Researcher: The target is the bacterial ribonuclease VapC: MYLIDTNTFSDAHKGVPEPVAWLSSVDSGSVYLSVITLGEIERGIEMVRASKPAKARELEKWLQTLRQENGDRILPITEDVALEWGRLSARHRRGEADALIAATAIVHGLTVVTRNIADFDGTGVAVLNPWSDAPA

The starting minibinder is: STRELLSKFSPMQNYNLIRAIRYGGKEAVDYFERKGLEDELAVLRALYVEKEKARAAGDEEAFERYAAELQ

Modeller: All structures and binding outcomes here come from computation, not measurement.

Researcher: What happens to binding with K35V in the binder?

Modeller: It is predicted to get much weaker. K35, on helix 3, only grazes the target's A134, and the valine design has no reliable bound pose. So faint a contact doesn't explain the loss.

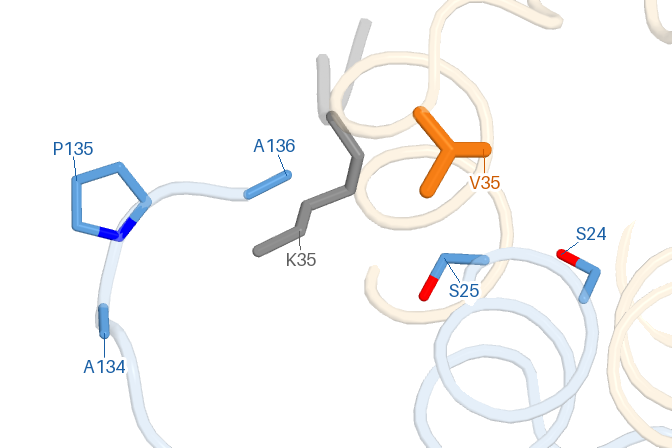
K35V overlaid on the earlier pose, with the old side chain gray, the new one orange and target residues, including S24, S25 and A134, blue. Dashes in these pictures mark polar contacts in a single prediction; a bond that most other predictions lack is treated as absent in the text.

Researcher: Would F32S bind more weakly than the start, or more strongly?

Modeller: Much more weakly, by prediction. F32 on helix 3 rests against the target's V20 and A21, while the serine design can't be placed confidently. A small polar group probably covers that nonpolar patch poorly.

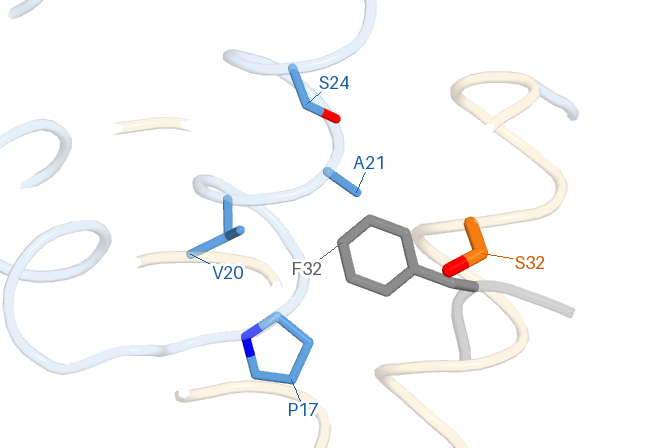
F32S overlaid on the earlier pose, near target residues V20 and A21.

Researcher: Is F32M favourable or unfavourable?

Modeller: Unfavourable in the model. Methionine is hydrophobic, yet no dependable pose emerges. The target's V20 and A21 may prefer a broad, rigid ring to a flexible chain.

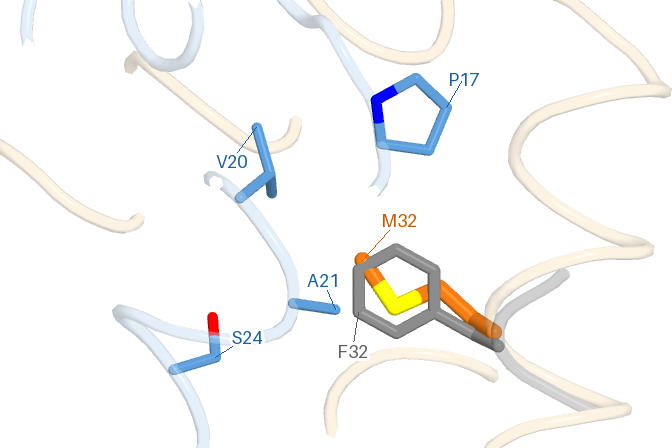
F32M beside target residues V20 and A21.

Researcher: Is it true, as my colleague thinks, that R19N binds more poorly than the start?

Modeller: Yes, the predicted drop is large. R19 on helix 2 packs against the target's H13, hydrogen-bonds to its backbone and forms a salt bridge with E58. With the shorter, neutral asparagine the pose is uncertain, suggesting that this design depends on those contacts.

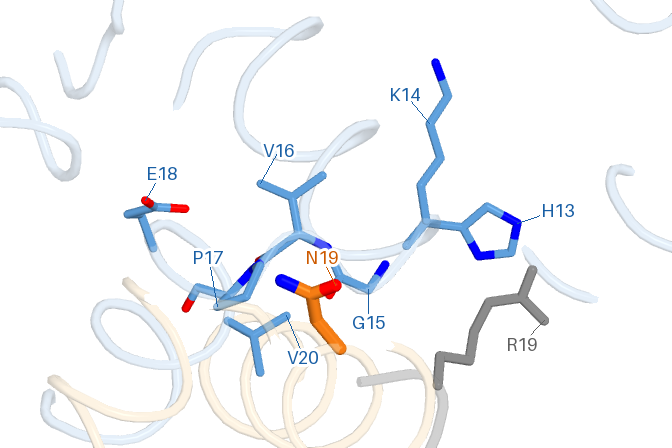
R19N overlaid on the earlier pose, near target residues H13, K14 and G15.

Researcher: Does M12F weaken or strengthen binding?

Modeller: It sharply weakens predicted binding. M12 on helix 2 nestles among the target's W62, T65, L66 and E69, and its backbone hydrogen-bonds to E69. Phenylalanine gives no convincing pose, perhaps because a stiff ring can't follow that surface as methionine does.

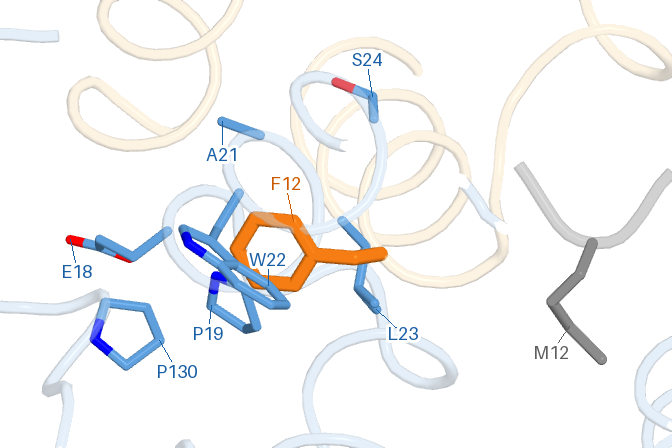
M12F overlaid on the earlier pose, with target residues including W22, L23 and P130.

Researcher: Would Y15H bind less well than the start?

Modeller: No, it is expected to bind better, and it carries forward. On helix 2, tyrosine lies against the target's H13 and W62. Histidine gives up W62 but keeps the H13 packing and adds a hydrogen bond there. That bond may outweigh two further losses: binder Q13's hydrogen bond to the target's L23 backbone, and binder R19's packing against H13.

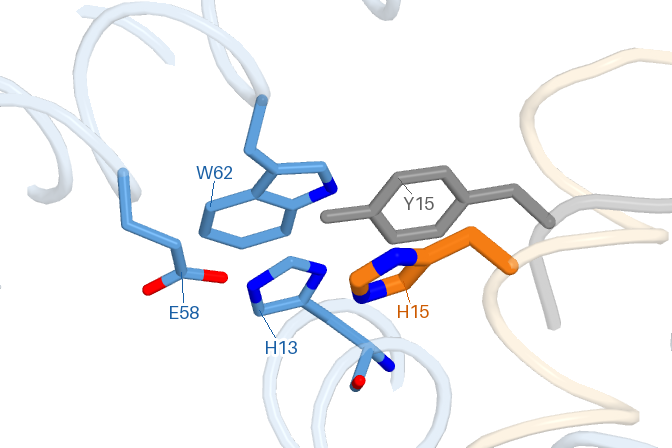
Y15H beside target residues H13, E58 and W62.

Researcher: What happens if we add F32I?

Modeller: Modelled binding falls steeply. The ring now covers the target's P17, V20 and A21, and isoleucine leaves the placement in doubt. Its shorter, branched shape probably can't span that patch.

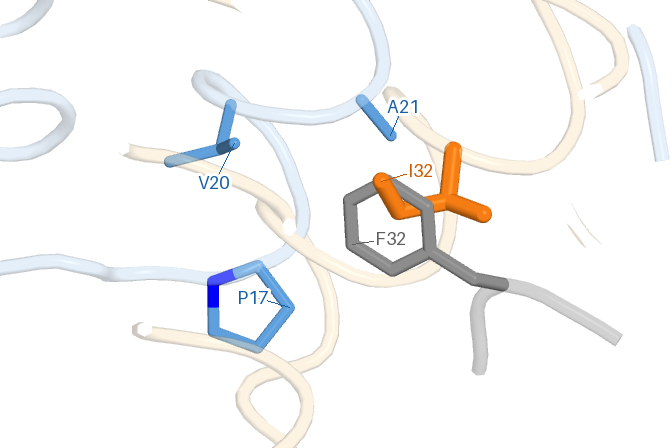
F32I overlaid on the earlier pose, near target residues P17, V20 and A21.

Researcher: Would Y31F be weaker or stronger than the best design so far?

Modeller: Far weaker, according to the prediction. Y31 on helix 3 leans on the target's P17, E18 and A21, and phenylalanine yields no trustworthy pose. The hydroxyl seems to matter, though no modelled hydrogen bond to the target explains why.

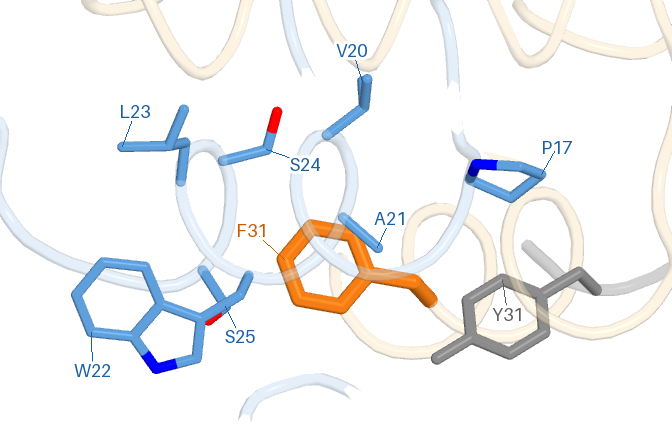
Y31F overlaid on the earlier pose, near target residues P17, V20 and A21.

Researcher: Is S10H favourable or unfavourable?

Modeller: Strongly unfavourable, as computed. S10, in a binder loop, hydrogen-bonds to the target's E69, whereas the histidine design finds no clear pose. A small hydroxyl may suit that carboxylate where a ring is too bulky.

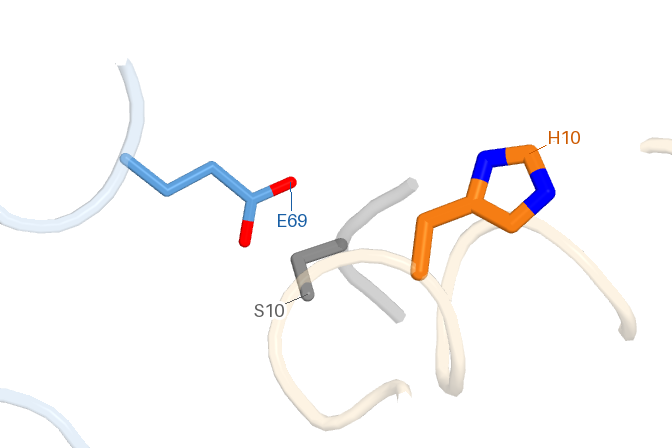
S10H overlaid on the earlier pose, near target residue E69.

Researcher: My colleague expects poorer binding from L17Y. Is that so?

Modeller: Yes, much poorer in the model. L17 on helix 2 only brushes the target's V20, and with tyrosine the complex is uncertain. Crowding is possible, but the contacts don't settle it.

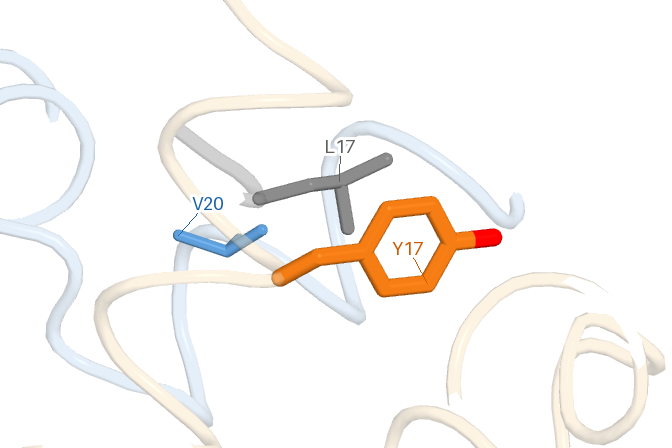
L17Y overlaid on the earlier pose, near target residue V20.

Researcher: Does L37H weaken or strengthen binding?

Modeller: It weakens predicted binding. Leucine in this binder loop sits against the target's A21, and histidine touches both A21 and S25. The added contact doesn't pay, possibly because a polar ring suits alanine's methyl group less well.

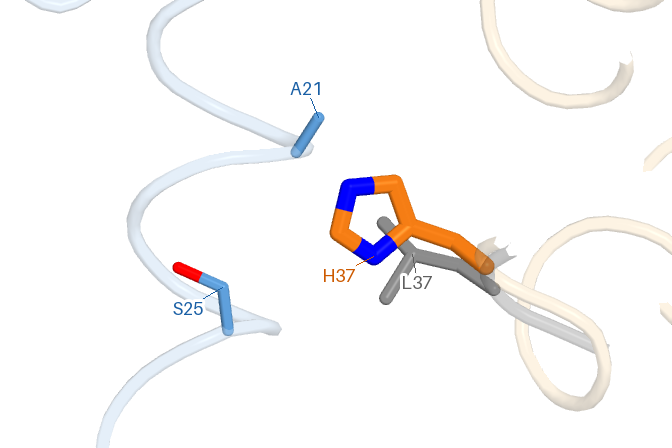
L37H beside target residues A21 and S25.

Researcher: Would G24Y bind less well than the best design so far?

Modeller: No, it is predicted to bind far better, so it joins Y15H. G24 on helix 2 makes no lasting contact, while tyrosine reaches the target's G15 and V16 in a loop, and P17 at the start of a helix. Aromatic rings pack well against proline and exposed backbone, which likely explains the gain, even though binder F32 loses P17.

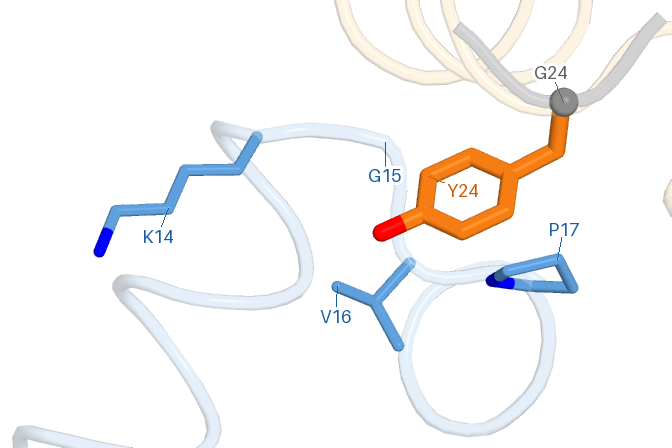
G24Y beside target residues G15, V16 and P17.

Researcher: What happens with F32I now that Y24 is in the binder?

Modeller: Computed binding gets weaker. Phenylalanine contacts the target's V20 and A21, but isoleucine keeps only A21. Binder P11 gains packing against the target's E69, apparently too little to make up for V20.

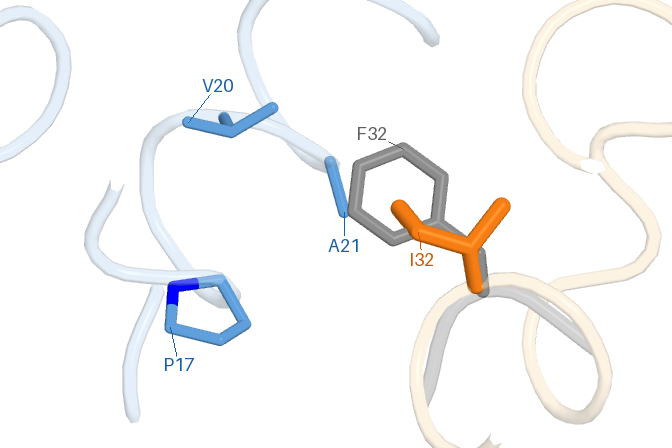
F32I beside target residues P17, V20 and A21.

Researcher: Would L37N bind more weakly or more strongly?

Modeller: Much more weakly, the model suggests. Leucine now packs against the target's A21 and S25, whereas asparagine merely skims A21, S24 and S25. Losing that nonpolar packing probably outweighs the new contacts of binder P11 and R19 with the target's E69 and H13, respectively.

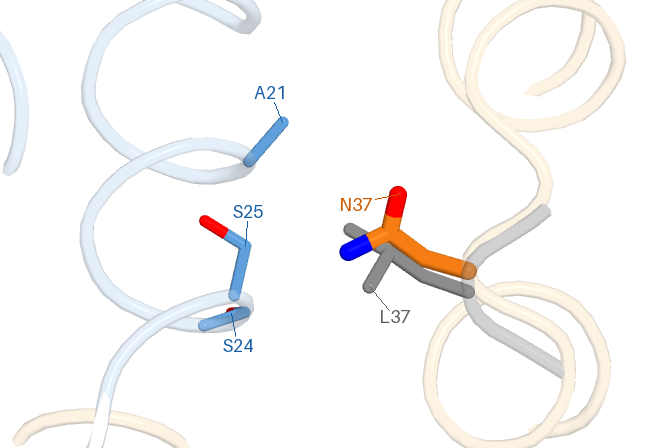
L37N beside target residues A21, S24 and S25.

Researcher: Is L37M favourable or unfavourable?

Modeller: Neither; it looks neutral in the prediction, and leucine stays. Methionine retains the target's A21 and S25 and adds S24, while binder P11 picks up the target's E69. A similarly sized hydrophobic chain seems to do the same job.

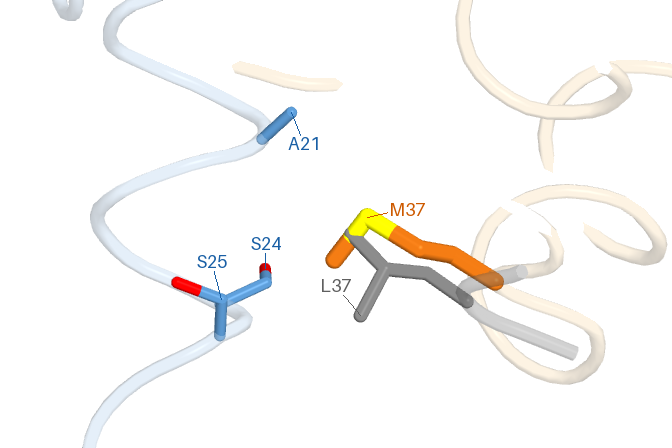
L37M beside target residues A21, S24 and S25.

Researcher: Does A28W bind more poorly, as my colleague suspects?

Modeller: Yes, predicted binding is far poorer. A28 on helix 3 has only a glancing contact with the target's P17, and tryptophan leaves no credible pose. There may be no room for so large a ring.

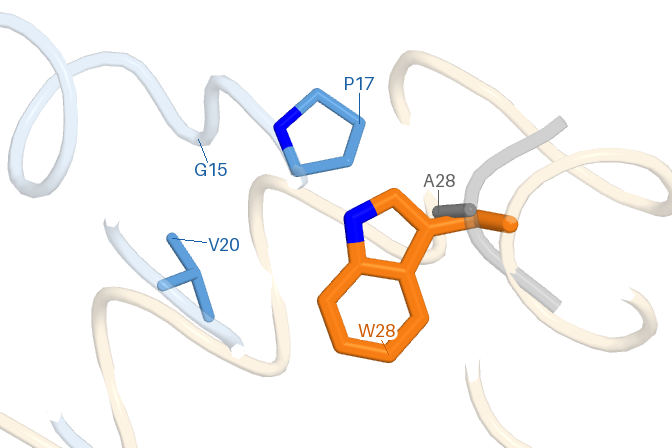
A28W beside target residues G15, P17 and V20.

Researcher: On top of Y15H+G24Y, does R19N weaken or strengthen binding?

Modeller: It strengthens modelled binding and is kept. Arginine here packs against the target's K14 and forms a salt bridge with E58. Asparagine trades both for a hydrogen bond to the target's H13 backbone, a natural partner for its amide. The same mutation is very costly in the starting design, so binder H15 and Y24 may steady the complex enough for a short side chain to serve. No design separates their roles in this reversal.

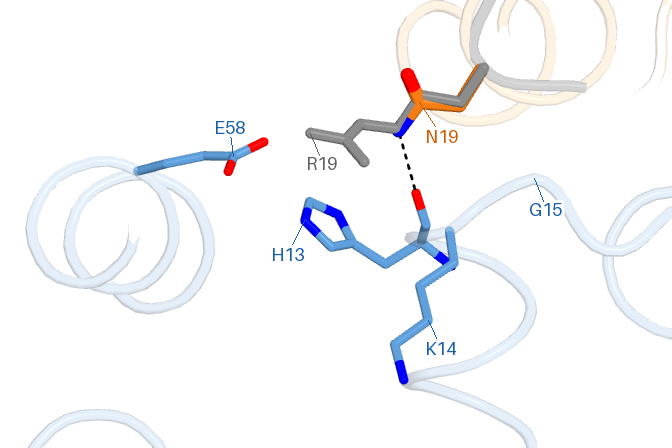
R19N beside target residues H13, K14 and E58.

Researcher: Would A28F bind less well than the best design so far?

Modeller: Yes, far less well by prediction. Phenylalanine packs against the target's P17, which alanine hardly reaches, so the contacts alone don't explain it. Binder Y24 and Y31 already lie against that proline, and another ring may crowd them, as tryptophan might.

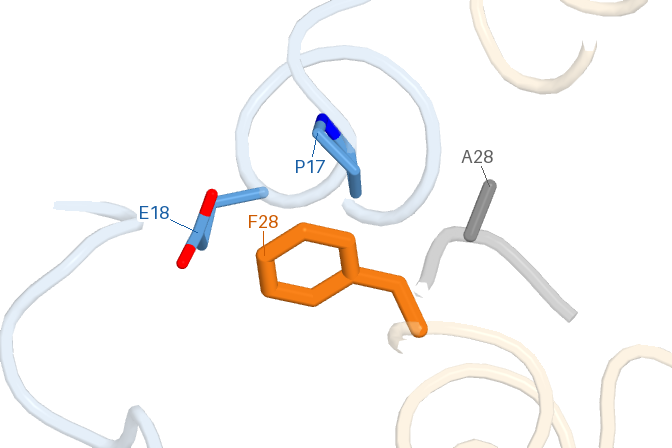
A28F beside target residues P17 and E18.

Researcher: Which design is best overall?

Modeller: Y15H+R19N+G24Y, which has a confidently modelled interface and is predicted to bind far better than the start: STRELLSKFSPMQNHNLINAIRYYGKEAVDYFERKGLEDELAVLRALYVEKEKARAAGDEEAFERYAAELQ

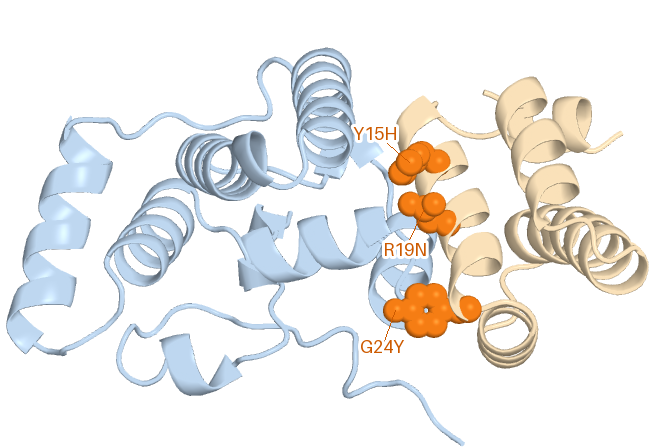
The final complex, with the target pale blue, the binder pale orange and the side chains from Y15H+R19N+G24Y as orange spheres.

Researcher: What does this target want from a binder?

Modeller: The predictions favour aromatic and hydrophobic cover from the target's G15 to S25. Binder Y24 covers G15, V16 and P17, binder Y31 lies on P17, E18 and A21, and binder F32 spans V20 and A21. Leucine or methionine at binder position 37 suits the target's A21 and S25.

Around the target's H13 they favour compact hydrogen-bonding side chains: histidine at binder position 15, and asparagine at 19 once H15 and Y24 are present. Near the target's L66 and E69, they favour the binder's small S10 and flexible M12.

They argue against the rings tried at binder positions 10, 12, 17 and 28, polar residues at 37, valine at 35, and removing either Y31's hydroxyl or F32's ring. Extra contact alone is no guarantee of better predicted binding; a side chain seems to need both room and matching chemistry.